Editing a nanobody against a HEPN domain-containing protein

The starting design is a 125-residue nanobody set against a mostly helical patch of a HEPN domain-containing protein from Chloroflexota.

Target sequence: MARALTPETRIKKARALIEDARKIEKPQSVGWAFFSYTANVKDNLRKAFELVKLINHSPATPEDVKADARAVIEEISQAEKEILGK

Starting nanobody: QVQLVESGGGSVQAGGSLRLSCAASGRTDSIKLIAWFRQAPGKERENVAVIALSTDVIYYAESVKGRFTISRDNAKNTVYLQMNSLKPEDTAVYYCAASSKKNLKELTLERFDYWGQGTQVTVSS

Modelled complex:
């Protein structure tokens, strides 16, 4: 029997991935180091989004959990702007 | 196992264009990067472009920036290299390469686990 993550666990994991993205050290140089940095940041934020993207649309999920998922999606967008200057 | 097959090479005059294709097959779900490399006679193999498959973040070698474009088609497991404004210095065998490694610290040949057999590009003046 497959084990599924709860919405609350998905939200917690997504926030951890956002924090991990913020902790990636920005390189001093452009070129490959900056490519690697950008790819790693975006991959963390992509994974965070994948964890929470459907929670707000689940009929069985409590409203306070849905609100928290919407907040996480906003946090992802804000993190991208702050880290990568968008 | 992953197999990579390049196609689209050929001969063109300087200023011309070519489009290379790299078709990936086998167990491709673990691949993180696809790259193009090239090797001119008597020279070391060098990177041309890299694409990160999860995010489409792209790297170009300075010598091709603005002239070459890497792209992909997920439905066909294919990566392309559009080469415009070709110069005689672009003459080389072009190789497609793939990496499953998560850590992106250095761009080295050893990072790439899978290689195609190459396709010849010849640019005449």
């Amino acid at each position: 029997m497959a084990r599924a993550l709860t919405p609350e666990t998905r939200i917690k994991k997504a926030r951890a991935l956002i924090e991990d993205a913020r902790k990636i050290e920005k390189p001093q140089s452009v070129g490959w180091a900056f490519f690697s940095y950008t790819a790693n940041v975006k991959d963390n934020l992509r994974k965070a989004f994948e964890l929470v993207k459907l929670i707000n649309h689940s009929p069985a999920t409590p409203e306070d959990v849905k609100a928290d998922a919407r907040a996480v999606i906003e946090e992802i967008s804000q993190a991208e702007k702050e880290i990568l200057g968008k | 196992q992953v197999q990579l097959v390049e196609s689209g090479g050929g001969s063109v005059q300087a200023g011309g264009s070519l489009r290379l294709s790299c078709a990936a097959s086998g167990r491709t779900d673990s691949i993180k990067l696809i790259a193009w490399f090239r090797q001119a006679p008597g020279k070391e193999r060098e990177n041309v472009a890299v694409i990160a498959l999860s995010t489409d973040v792209i790297y170009y070698a300075e010598s091709v920036k603005g002239r070459f474009t890497i792209s992909r088609d997920n439905a066909k497991n294919t990566v392309y290299l559009q080469m415009n404004s070709l110069k005689p210095e672009d003459t080389a065998v072009y190789y497609c390469a793939a990496s499953s490694k998560k850590n992106l610290k250095e761009l080295t040949l050893e990072r790439f686990d899978y290689w195609g057999q190459g396709t010849q590009v010849t640019v005449s003046s």

Numbering is sequential along each chain, not by an antibody scheme. In CDR2, V50, A52, V57 and Y59 cover the target's F35 and its neighbors G31, W32, T38 and A39. Binder T55 lies against target K42 and D43, while S54 hydrogen-bonds to D43 and touches R46. In CDR3, the backbone of L104 hydrogen-bonds to target W32 and S36, and L107 rests on W32.

All structures and effects on binding here are computed judgments of a predicted interface, not measurements. Each step edits the reference, the best design so far, and is compared with it.

1. Problem: What does L33I do in CDR1?

Solution: Predicted binding is weaker. L33 only grazes target W32 and F35, yet with isoleucine the nanobody cannot be placed reliably. So faint a contact does not explain the loss, though branching nearer the backbone may disturb the loop.

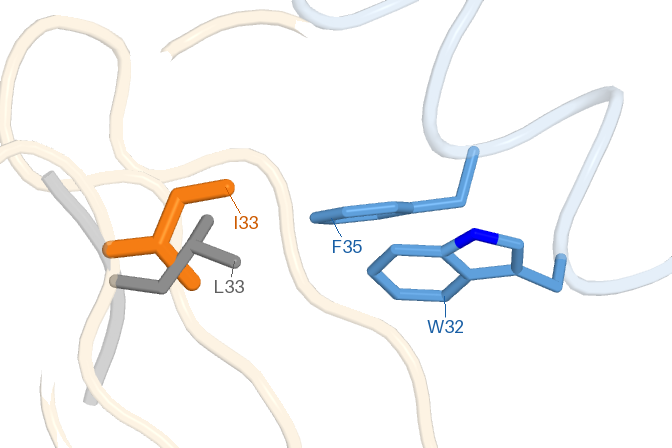
L33I beside target W32 and F35, with the old side chain gray, the new one orange and target residues blue. Only one of the repeated predictions is pictured each time, with dashes for its possible hydrogen bonds; a bond that most other predictions lack is treated as absent in the text.

2. Problem: How do A52H, V57A, Y59H and L104H fare together?

Solution: The calculation strongly disfavors them, and the binding position becomes uncertain. The original CDR2 residues all touch target F35, and L104 meets W32 and S36. Polar histidines and a shortened side chain plausibly cover this greasy patch poorly, but no edit can be singled out.

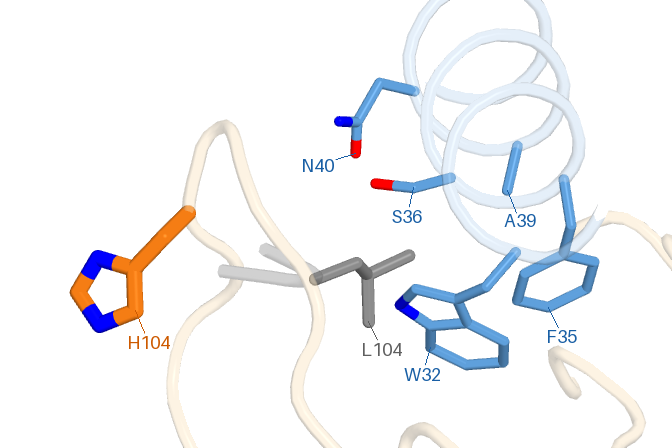
L104H near target W32, S36 and N40, with the variant laid onto the reference pose.

3. Problem: What follows from L33W, S54E, V57M and L107F?

Solution: The set is predicted to be very damaging, leaving no dependable arrangement. S54E puts a negative charge where serine bonded to the target's acidic D43, and the other edits enlarge side chains beside W32 or F35. Repulsion and crowding are both possible.

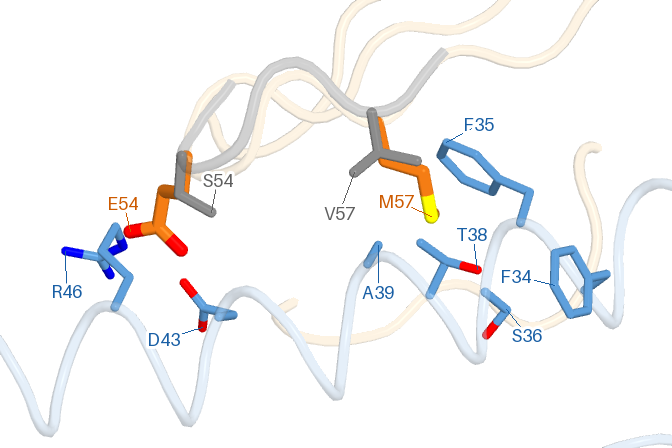
V57M and S54E near target F35, A39, D43 and R46, with the variant laid onto the reference pose.

4. Problem: Consider A52Q, S54D, Y59G and L107I. What happens?

Solution: Predicted binding is much weaker, with no trustworthy placement. An acid again replaces the partner of target D43. Glycine also removes the ring covering G31, W32 and F35, and glutamine brings polar bulk to F35. Any of these could contribute.

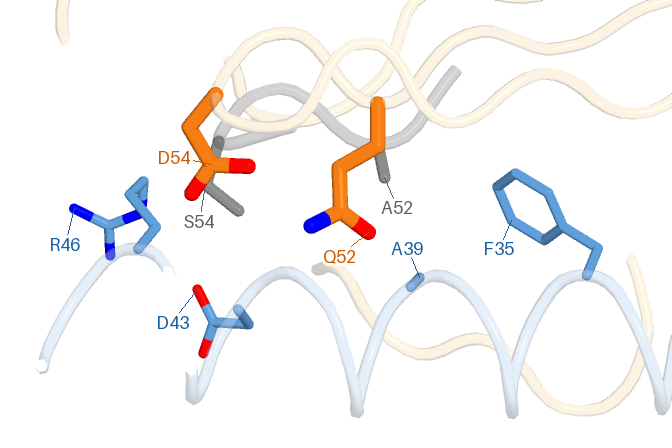
S54D and A52Q near target F35, D43 and R46.

5. Problem: What is the effect of I58A, Y59Q, E106K and L107V?

Solution: They are computed to be highly unfavorable, and the complex is poorly defined. I58 and E106 only brush the target, whereas Y59 and L107 lie against its W32. Losing that cover is a reasonable, untested explanation.

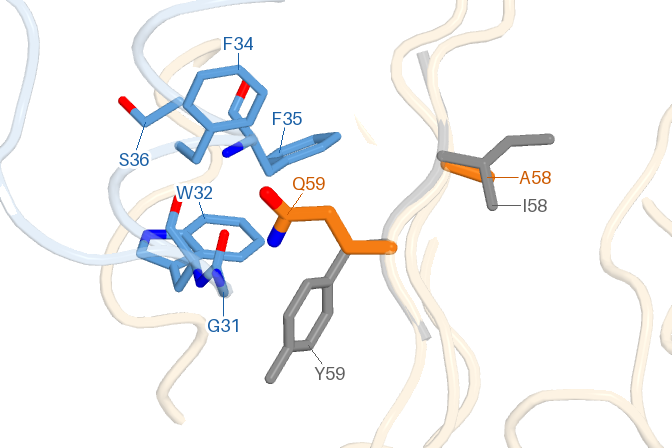
Y59Q and I58A near target G31, W32 and F35, with the variant laid onto the reference pose.

6. Problem: What about I58T alone, in CDR2?

Solution: The calculation favors it, and it enters the reference. Both residues merely skim target F35, so the contacts do not explain the gain. Threonine keeps the branched shape and may suit a partly exposed position.

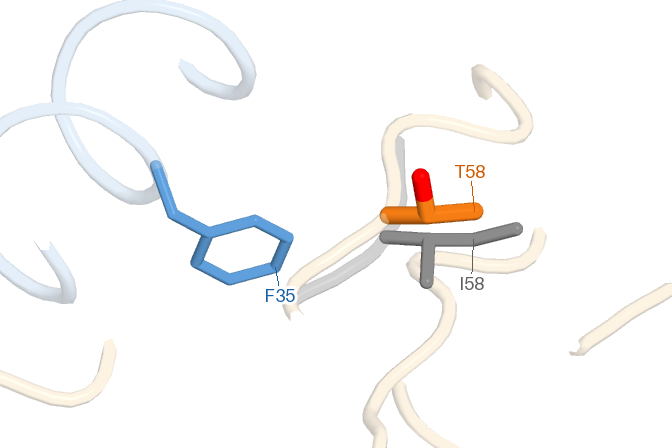
I58T beside target F35.

7. Problem: How does T55V, a swap of hydroxyl for methyl in CDR2, turn out?

Solution: Predicted binding is stronger, and the edit is carried forward. Valine keeps threonine's contacts with target K42 and D43 and adds A39. Even charged residues have hydrocarbon stems, and a compact nonpolar side chain probably nests well between these and the alanine.

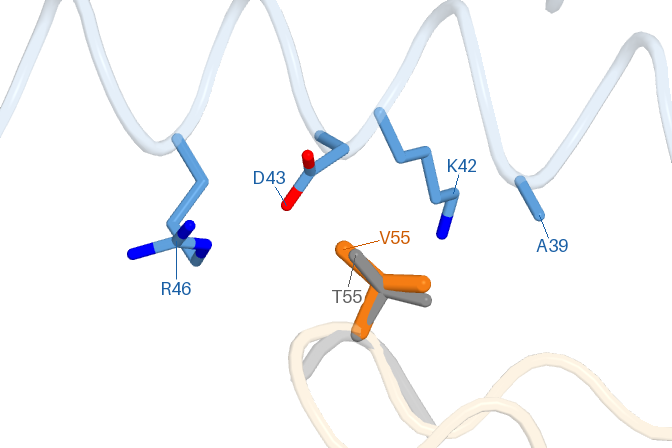
T55V among target A39, K42, D43 and R46.

8. Problem: What comes of K102L, K105P, E106S and L107P in CDR3?

Solution: The combination is predicted to be advantageous and joins the reference. Binder K102 sat near the like charge of target K47, whereas leucine lies against A39, N40 and D43. P105 and S106 remain at the edge of target W32, P107 keeps leucine's contact with it, and L104 loses its hold on S36. Relieved repulsion, new packing and proline stiffening may all help, but their shares are unknown.

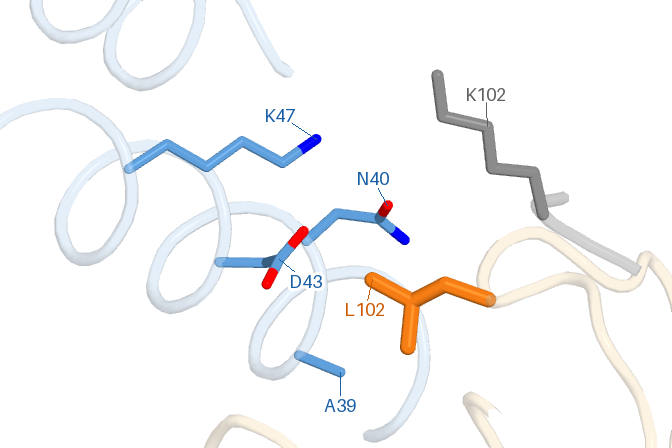
K102L near target A39, N40, D43 and K47.

9. Problem: Does L53V in CDR2 make a difference?

Solution: It is predicted to be tolerated, with essentially no change, so L53 stays. Neither side chain keeps a steady contact with the target, which fits the neutral result.

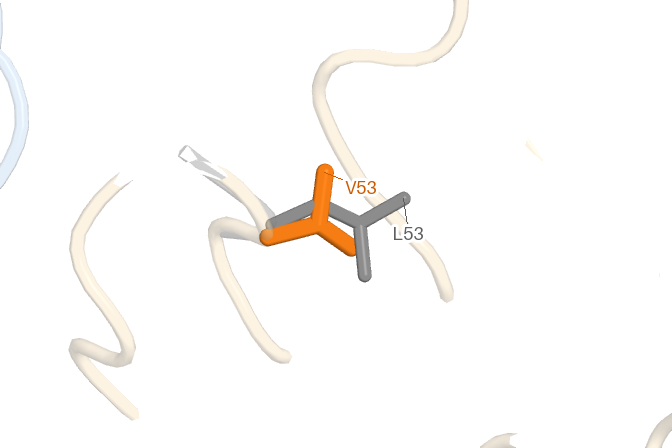
L53V, with no target residue close enough to draw.

10. Problem: What does V55F do?

Solution: It is computed to be strongly unfavorable. Valine in the reference touches target A39, K42, D43 and R46, and phenylalanine gives up A39. Binder V57 also loses A39, while S54 loses both its hydrogen bond to D43 and its contact with R46. The ring seems to lever CDR2 away from the helix.

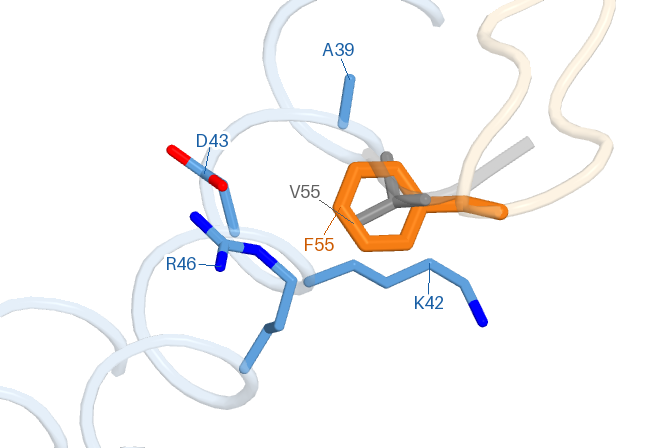
V55F among target A39, K42, D43 and R46.

11. Problem: How does T58V compare with the reference?

Solution: Predicted binding is about the same, and T58 remains. Valine brushes target F35 just as threonine does. The hydroxyl therefore looks dispensable, and the gain in step 6 may owe more to size than to polarity.

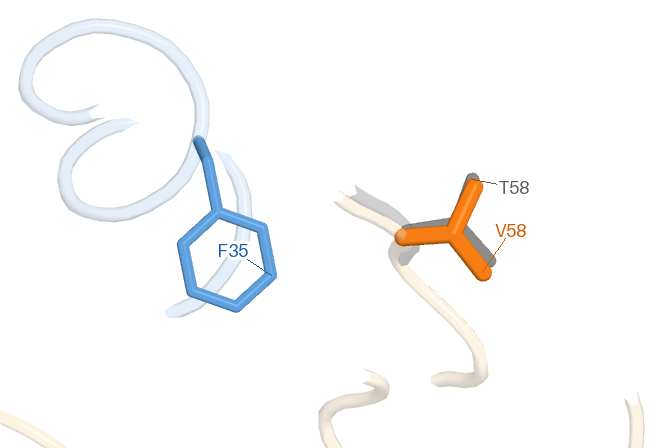
T58V beside target F35.

12. Problem: What happens with L102Y?

Solution: The calculation disfavors it heavily. Tyrosine still meets target A39 and D43 but loses leucine's contact with N40. A long, flat ring probably cannot follow the helix surface as closely.

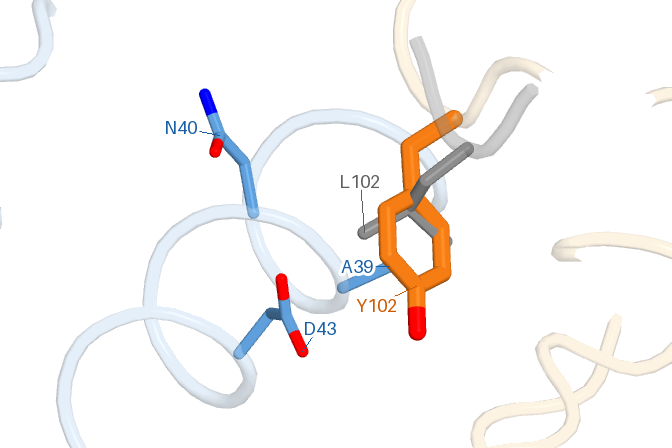
L102Y against target A39, N40 and D43.

13. Problem: How do L33V, A52L, Y59F and N103D fare as a set?

Solution: Predicted binding is far weaker, and the nanobody has no well-supported position. In the current reference, L33, A52 and Y59 all touch target F35, and N103 hydrogen-bonds to N40. The edits reshape the cover over F35 and turn an amide into an acid, so the cause cannot be isolated.

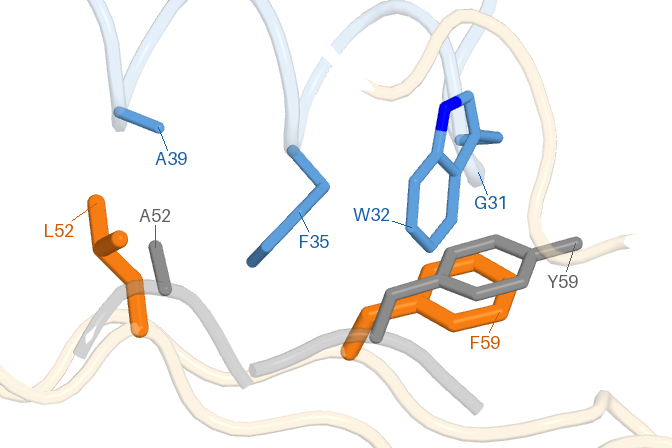
Y59F and A52L near target G31, W32, F35 and A39.

14. Problem: What is the result of L102V?

Solution: The edit is computed to be unfavorable. Valine retains target A39 and D43 but, like tyrosine, misses N40. Binder V55 loses D43, and binder K32 comes near the like charge of target R46, although S54 gains a hydrogen bond to R46. Leucine's reach and shape appear to matter beyond greasiness alone.

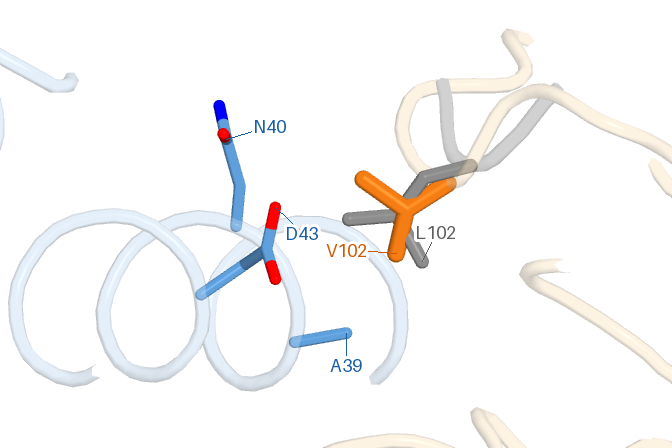
L102V against target A39, N40 and D43.

15. Problem: What does S106N bring to CDR3?

Solution: The calculation finds it neutral, so S106 is retained. Either small polar residue only skirts target W32. Binder N103 gains some packing against N40, without a clear predicted benefit.

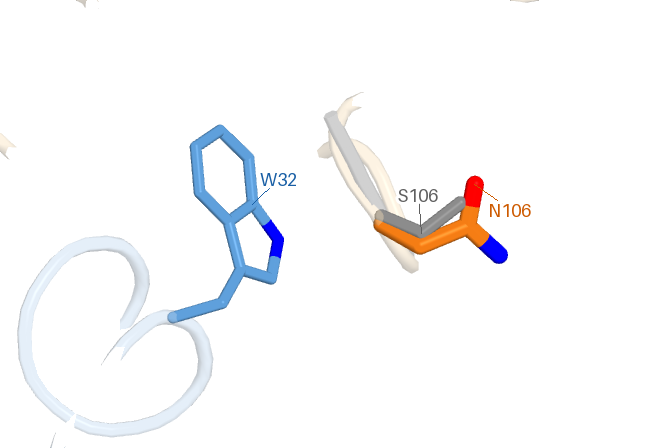
S106N beside target W32.

16. Problem: What follows from Y59R, L104F, S106F and P107G?

Solution: Together they are predicted to be severely damaging. Arginine keeps tyrosine's contacts with target G31, W32 and F35. F104 touches W32 but lacks the earlier backbone hydrogen bond, and positions 106 and 107 lose touch with the target. Binder N47 and T108 now reach W32, while L102 trades A39 for a backbone bond to S36. CDR3 apparently reseats itself, though no single edit can be blamed.

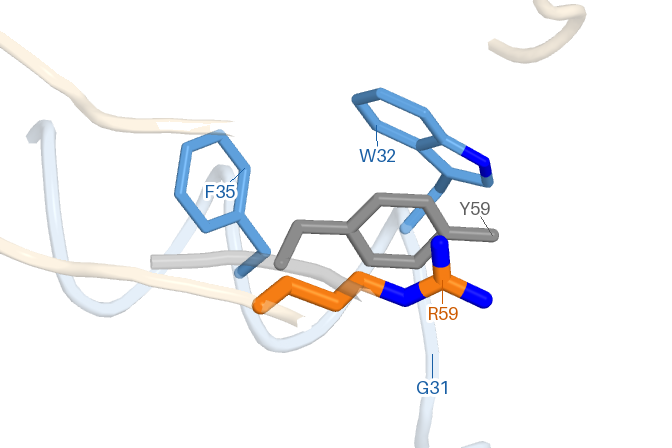
Y59R against target G31, W32 and F35.

17. Problem: How does L33Y turn out?

Solution: Predicted binding is much weaker. Tyrosine touches target F35 as leucine does, but binder L102 loses A39, N40 and D43. New contacts with W32, from L104 and the backbone of P105, do not compensate. The larger ring probably displaces CDR3, suggesting, with step 1, that position 33 needs leucine's particular shape.

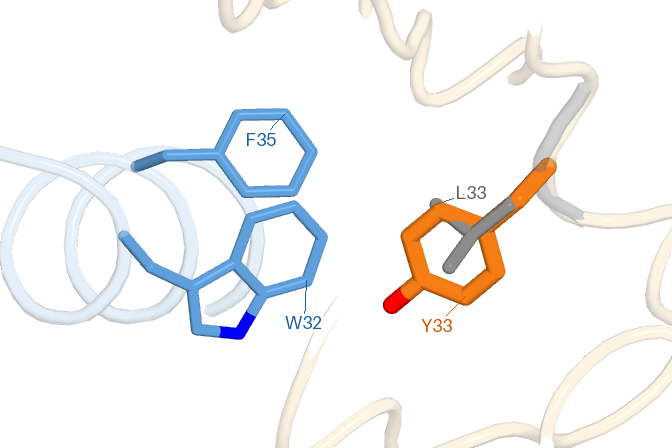
L33Y beside target W32 and F35.

The best design overall is the one from step 8, carrying T55V, I58T, K102L, K105P, E106S and L107P. Its predicted binding is far stronger than that of the start, and its interface is modelled with confidence.

Final nanobody: QVQLVESGGGSVQAGGSLRLSCAASGRTDSIKLIAWFRQAPGKERENVAVIALSVDVTYYAESVKGRFTISRDNAKNTVYLQMNSLKPEDTAVYYCAASSKLNLPSPTLERFDYWGQGTQVTVSS

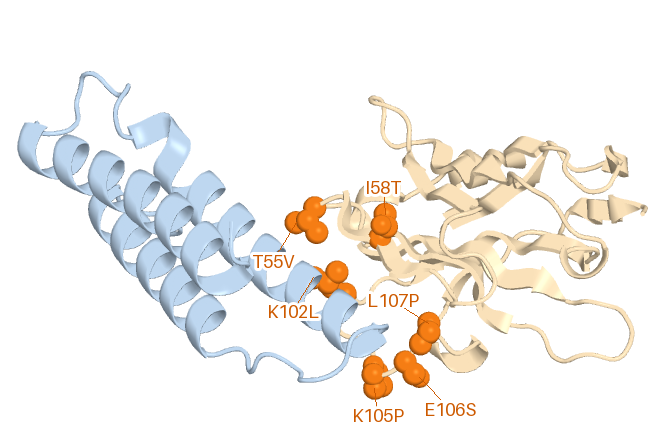
The final complex, with the target pale blue, the binder pale orange and side chains that differ from the start as orange spheres.

What does this target want from a binder? The predictions favor close, largely nonpolar cover for its W32 and F35, supplied by binder L33, V50, A52, V57, Y59 and P107. Of these, only L33 was edited alone. Along the target helix from A39 to R46, they favor a compact valine at binder position 55 and a leucine at 102 that reaches N40. Hydrogen bonds complete the modelled interface, from S54 to target D43, N103 to N40, and the L104 backbone to W32. Threonine or valine suits position 58, while 53 and 106 accept the conservative edits tried.

The predictions argue against aromatic rings at 33, 55 and 102, and against isoleucine at 33 or valine at 102. More tentatively, because the evidence comes from combined edits, they favor keeping Y59 and avoiding an acid at 54 near target D43 or a positive charge at 102 near target K47.